Q: The target is the Toprim domain of Leptospira borgpetersenii recombination protein RecR: HTFCVVEQPEDIFFIENTREFHGKYHVLNGVISPLEGIGPKDLRIKELLERIEPEQIKEVLVATNPTLEGDATADYLASQLKPLSVDVTRIAYGIT

The starting minibinder is: SPATIYLPVDGKMMGFTLSSEKRRARYQYILITAWLMKVGSPEAKKALKKFKKEGKEILKKMN

In silico complex, binder last:
């Protein structure tokens, strides 16, 4: 089973409108933002981690926006999910 | 696996291309498509139209 992790509830509509994703969603309600004083504990990250085993999630698609804050949030999520043997997908930036 | 990707769009960058791995390429297609829909500018709509055509052809050939 696959989660798509989004920043805000309305992001679900954009993922659904691709017509290519059929998994479950988890909404963080924000992103890590040092300037706004928002850290991991201020987001629904603990809830995401607690859903992994009961819902038998093996893949997580991190769909936070491709901004500095969205990328930082994705990196944090990957660091927390990989120890749980969850396959994490994020848009990789390539310059080479 | 070749990756370009990049993104934002009206602040520039853009890019794209898909992974050579079918599963990852499908997820990249979803994320890129969703982002372009969210940006919604004239340039993003133009890129989305082109990317949907080319991306679906790439994914289809992996099957």
């Amino acid at each position: 089973h696959t989660f798509c992790v989004v920043e805000q509830p309305e992001d679900i509509f954009f993922i659904e409108n691709t017509r290519e994703f059929h998994g479950k969603y988890h909404v963080l309600n924000g992103v890590i933002s040092p300037l706004e004083g928002i850290g991991p504990k201020d987001l629904r990250i603990k809830e995401l981690l607690e859903r992994i085993e009961p819902e038998q999630i093996k893949e997580v698609l991190v769909a936070t926006n491709p901004t500095l804050e969205g990328d930082a949030t994705a990196d944090y999520l990957a660091s927390q999910l990989k120890p749980l043997s969850v396959d994490v997908t994020r848009i990789a930036y390539g310059i080479t | 696996s070749p990756a370009t990707i990049y993104l934002p769009v009206d602040g520039k960058m853009m890019g794209f291309t898909l992974s050579s791995e079918k599963r990852r390429a499908r997820y990249q297609y979803i994320l890129i498509t969703a982002w372009l829909m969210k940006v919604g500018s004239p340039e993003a709509k133009k890129a989305l139209k082109k990317f949907k055509k080319e991306g679906k052809e790439i994914l289809k050939k992996m099957n």

Where do they meet?

A: The binder's first helix lies across target Phe14, Ile15, Leu61 and Ile91, a hydrophobic patch with acidic neighbors, while a binder strand meets target Gly94. All structures and outcomes here are computed predictions, with no experiment behind them.

Q: What do L7G and T33S do in round one?

A: The modelled interface improves greatly, making this the running best. Binder position 7 leaves target Pro66 and Ile91, and Ser33 only grazes target Thr18. The binder shifts so that its second strand engages, with Met13 hydrogen-bonding backbone to backbone with target Thr96. That rearrangement may explain the gain, though neither swap is isolated.

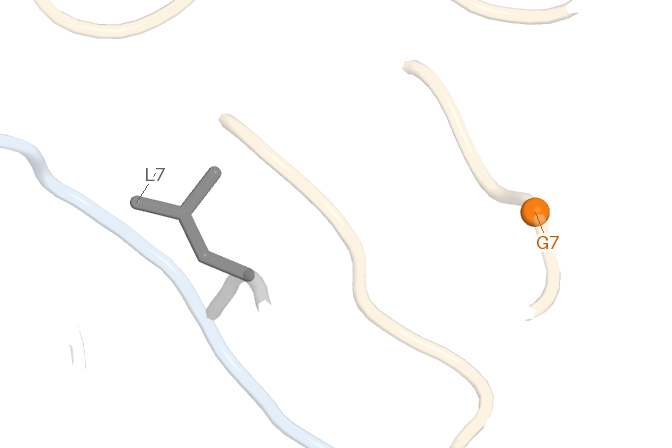
L7G, with the old binder laid onto the new pose; close-ups show old side chains gray, new ones orange and any nearby target residues blue. Dashes in these pictures mark polar contacts in a single prediction; only those that persist from model to model count as bonds in the text.

Q: What about F16W, Y29N and I30H?

A: They are predicted to be very harmful, leaving no reliable placement. Binder Phe16 had rested against target Ile91 and Tyr93, and binder Ile30 against target Glu20 and Phe21. Added bulk or polarity may spoil those fits.

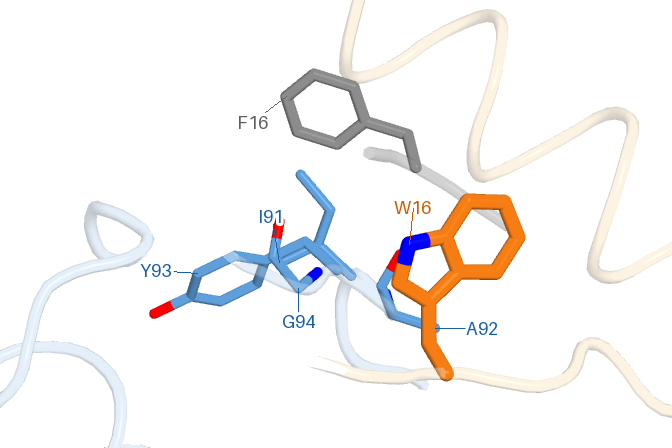
F16W laid onto the earlier pose, beside target Ile91 and Tyr93.

Q: And L31E, M37Q and K38Q?

A: The modelled interface deteriorates sharply, and the pose becomes uncertain. Binder Glu31 would probably bury a charge against target Leu61 and Ala63, while Gln38 cannot keep lysine's salt bridge to target Asp11.

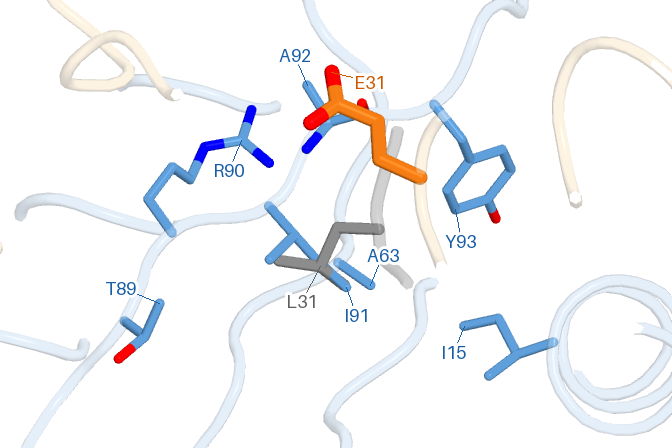
L31E near target Ile15, Ala63 and Ile91.

Q: How do R24K and M37Q fare?

A: They are predicted to be harmless, without displacing the running best. Binder Lys24 preserves the salt bridge to target Asp87 but loses target Thr89. Binder Gln37 gains a hydrogen bond to target Asn17, so that spot seems to tolerate polarity.

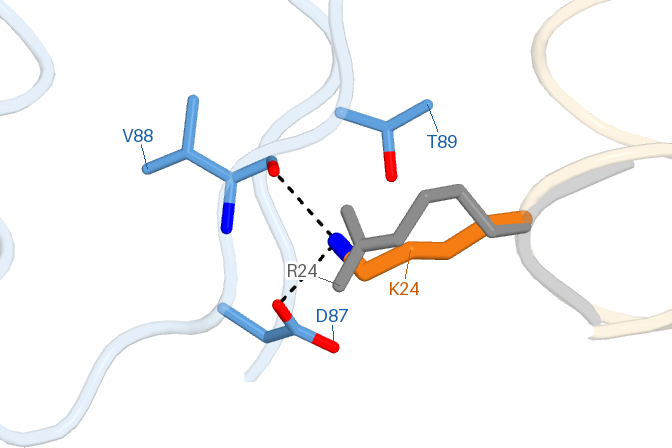
R24K beside target Asp87, Val88 and Thr89.

Q: What happens with Q28Y and L31Y?

A: This pair is computed to be highly unfavorable, with no dependable pose. Binder Gln28 had hydrogen-bonded to the backbone of target Arg90, which binder Leu31 also touched. Two large rings may overcrowd that area.

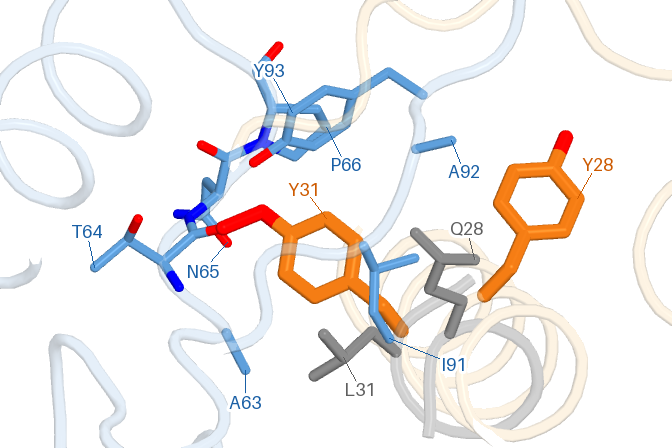
Q28Y and L31Y near target Ala63, Pro66 and Ile91.

Q: And W35K with K38F?

A: The modelled interface deteriorates severely, and no clear arrangement emerges. The swaps remove the binder's ring against target Asn65 and Pro66 and its charge beside target Asp11. Either loss could matter.

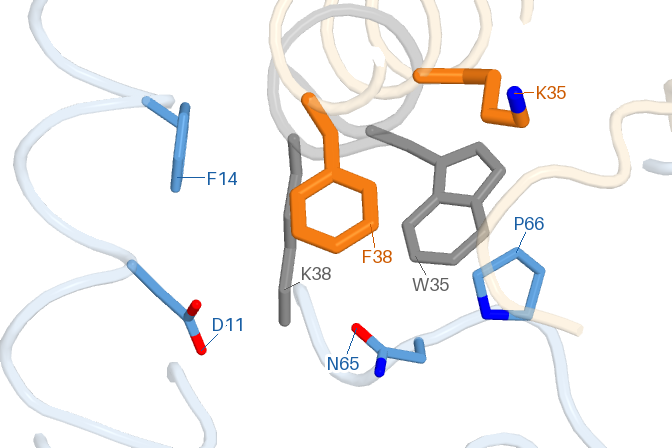
W35K and K38F laid onto the earlier pose, near target Asp11, Phe14, Asn65 and Pro66.

Q: What does Y6S do alone?

A: It is predicted to be very harmful. Binder Tyr6 has no stable target contact in the running best, yet replacing it costs the second strand its contacts with target Pro66, Ile95 and Thr96. The ring may support the binder's own fold.

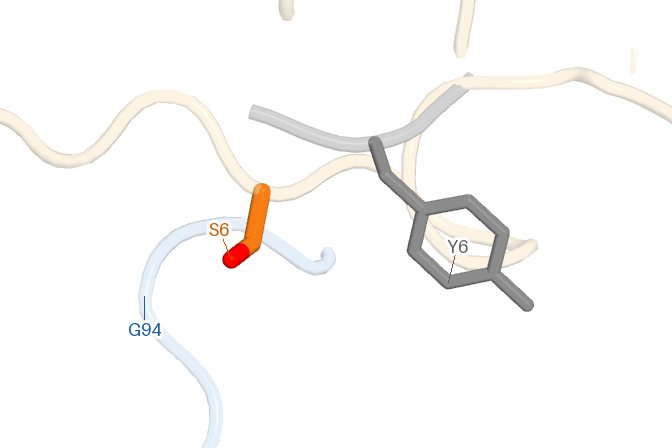
Y6S near target Gly94, with the old binder laid onto the new pose.

Q: How about E21K, L31I and W35F?

A: Together they are computed to be strongly unfavorable. Binder Ile31 and Phe35 still touch the target, and position 21 stays clear, but binder Thr17 loses its backbone bond to target Ala92. Changed hydrophobic shapes may disturb the strand pairing.

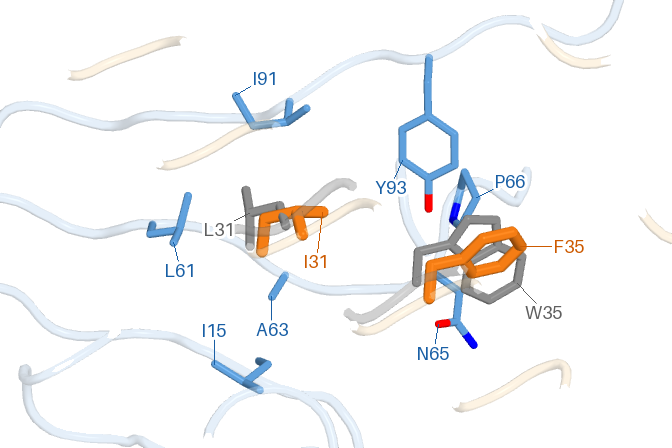
L31I and W35F among target Leu61, Ala63, Pro66 and Tyr93.

Q: What comes of P8L, R24K and K56R?

A: They are predicted to be helpful, and all enter the running best. Binder Lys24 retains arginine's polar links to target Asp87, Val88 and Thr89, while binder Leu8 and Arg56 make no lasting target contact. Binder Met14 trades target Pro66 for Ile95. These contacts do not clearly explain the gain.

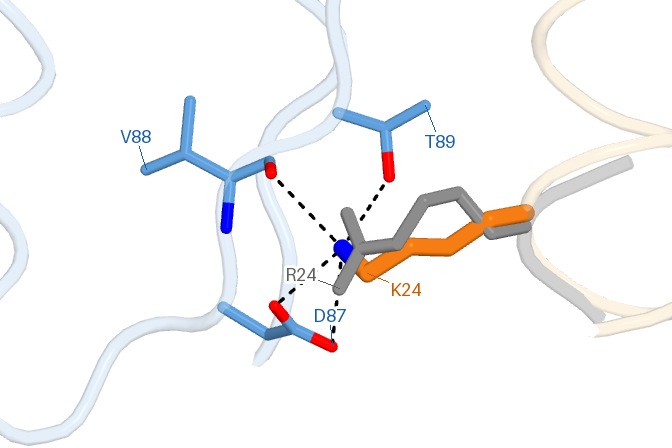
R24K with target Asp87, Val88 and Thr89.

Q: And M14Y, F16A and A34E?

A: This round is computed to be very unfavorable, without a trustworthy pose. Binder Ala34 had nestled against target Phe14 and Ile15, where glutamate is probably too large and charged. The other swaps alter both side chains covering target Tyr93.

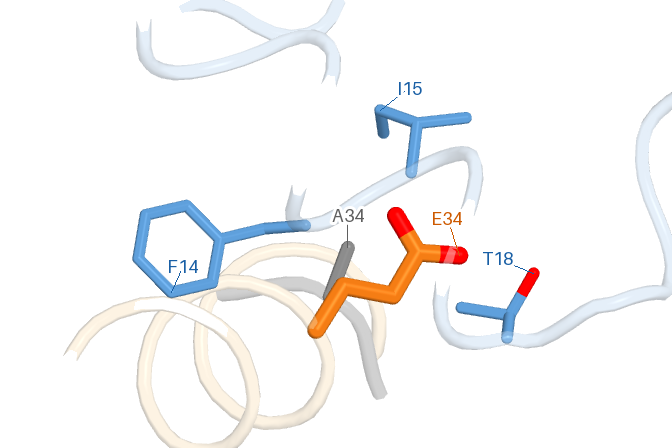
A34E laid onto the earlier pose, beside target Phe14, Ile15 and Thr18.

Q: What about M13T, Y27N and K38I?

A: The modelled interface deteriorates. Binder Thr13 keeps the backbone pairing, but position 27 moves its hydrogen bond from target Glu59 to Thr89. Binder Ile38 still meets target Phe14 but cannot bond with target Asp11 or Asn65, and binder Lys24 loses its salt bridge. The polar losses may be responsible.

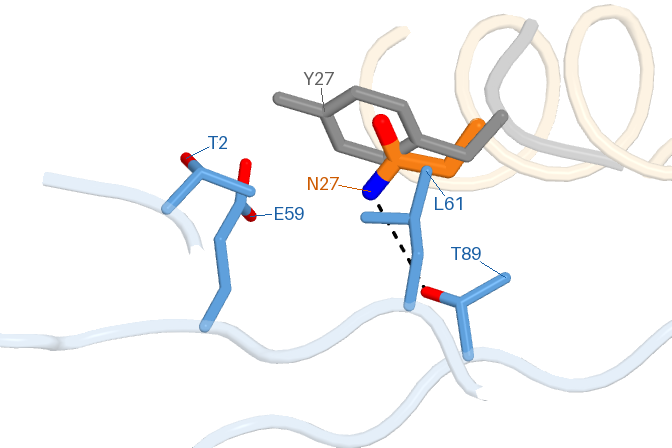
Y27N near target Glu59, Leu61 and Thr89.

Q: How do K12F and W35I turn out?

A: They are predicted to be highly harmful. Binder position 12 moves from target Ile95 to Ile91 and Tyr93, and the smaller binder Ile35 loses target Asn65. The bonds to target Thr96 disappear, suggesting a displaced strand.

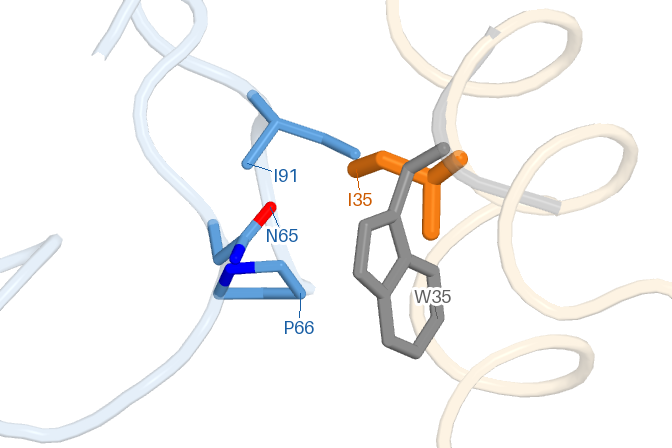
W35I beside target Asn65, Pro66 and Ile91.

Q: And K24H with L31F?

A: The modelled interface deteriorates greatly. Binder Phe31 reaches further, to target Cys4, Ile15 and Phe21, but binder His24 lacks lysine's polar links, and the backbone pairing with target Thr96 breaks. Wider hydrophobic contact apparently cannot compensate.

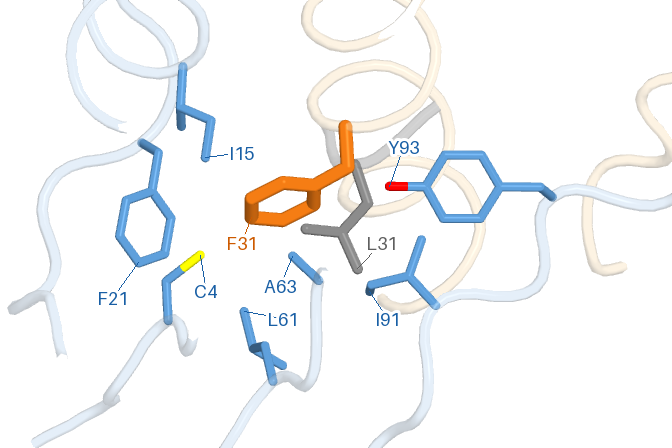
L31F among target Cys4, Ile15, Phe21 and Leu61.

Q: What do M13W, K24I and K38V do?

A: They are computed to be strongly unfavorable. Binder Trp13 keeps its backbone bonds to target Thr96, so the likelier cause is losing both lysines, and with them the salt bridges to target Asp87 and Asp11.

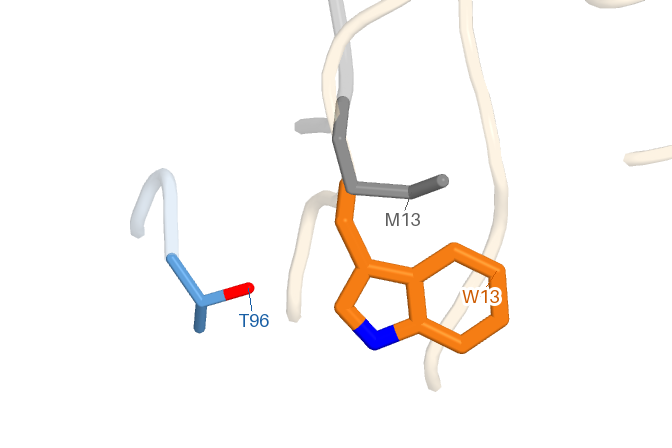
M13W beside target Thr96.

Q: How about K12E, Y27A and L31I?

A: The combination is predicted to be harmful. Binder Glu12 leaves target Ile95, binder Ala27 cannot hydrogen-bond to target Glu59, and binder Ile31 exchanges target Leu61 for Ile91. Pairing with target Thr96 also goes, so several losses may contribute.

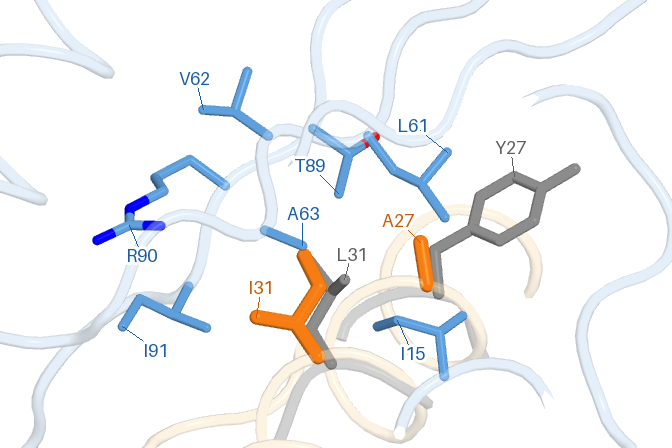
Y27A and L31I near target Leu61, Ala63, Thr89 and Ile91.

Q: And K24N with W35V?

A: These are computed to be unfavorable. Binder Asn24, short and neutral, gives up the salt bridge to target Asp87 and only brushes Thr89. Binder Val35 loses target Asn65 but finds Ile91 and Tyr93, perhaps cushioning the loss.

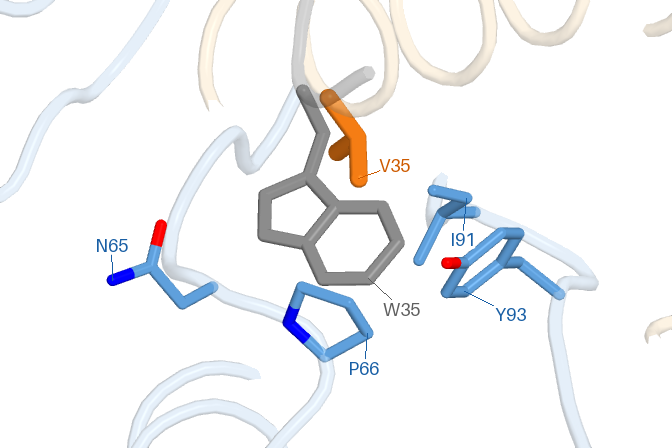
W35V near target Asn65, Pro66, Ile91 and Tyr93.

Q: What does G7L do?

A: The modelled interface improves, and the restored leucine joins the running best. Neither residue holds a target contact here, though binder Tyr27 shifts from target Thr89 to Phe21. Leucine may steady the binder's strand better than flexible glycine. Glycine is evidently unnecessary in this background, whatever its role in round one.

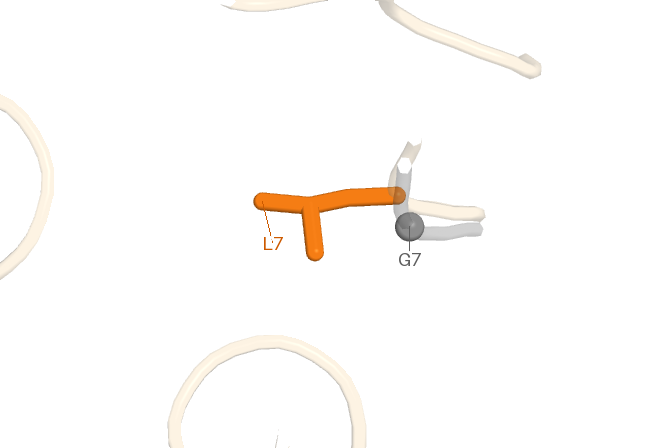
G7L, with no target residue close enough to draw.

Q: And L31Y alone?

A: It is predicted to be harmful. Binder Tyr31 keeps leucine's contacts with target Leu61, Ala63 and Ile91, and adds a hydrogen bond to the backbone of target Thr64. Accommodating a larger, more polar side chain may cost more than that bond returns.

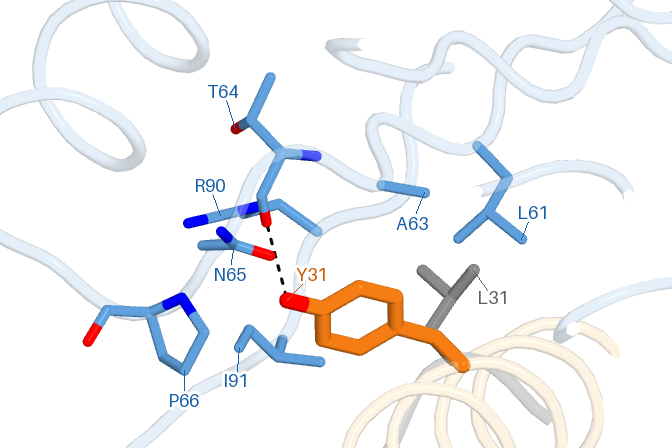
L31Y among target Leu61, Ala63, Thr64 and Ile91.

Q: Which design is best overall?

A: The one from round seventeen, carrying P8L, R24K, T33S and K56R. Its interface is confidently predicted and greatly improved over the start: SPATIYLLVDGKMMGFTLSSEKRKARYQYILISAWLMKVGSPEAKKALKKFKKEGREILKKMN

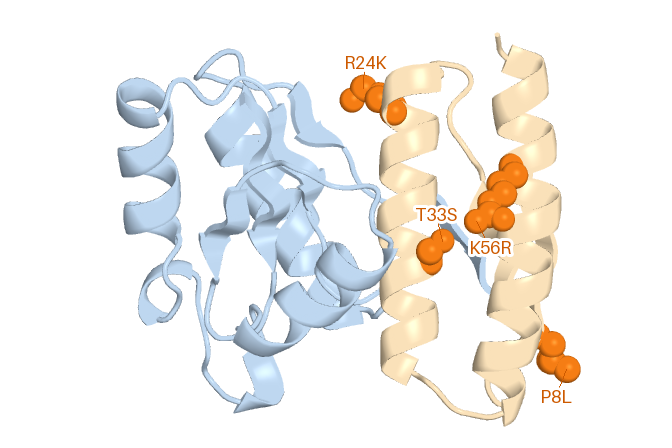
The final complex, with the target pale blue, the binder pale orange and side chains that differ from the start as orange spheres.

Q: What does this target want from a binder?

A: The predictions favor a helix with a hydrophobic middle and positive ends. In the middle, binder Leu31 fits target Leu61, Ala63 and Ile91; small Ala34 faces target Phe14 and Ile15; and aromatic Tyr27 and Trp35 cover target Leu61 and Pro66, respectively. At the ends, lysine or arginine at binder position 24 meets target Asp87, and binder Lys38 meets target Asp11.

They also favor backbone pairing of binder positions 13, 15 and 17 with target Thr96, Gly94 and Ala92, perhaps supported indirectly by binder Tyr6 and Leu7. They disfavor tyrosine at 31 and serine at 6. Less certainly, since those swaps come in groups, they disfavor charges in the hydrophobic middle, smaller residues at 35 and losing either lysine's salt bridge.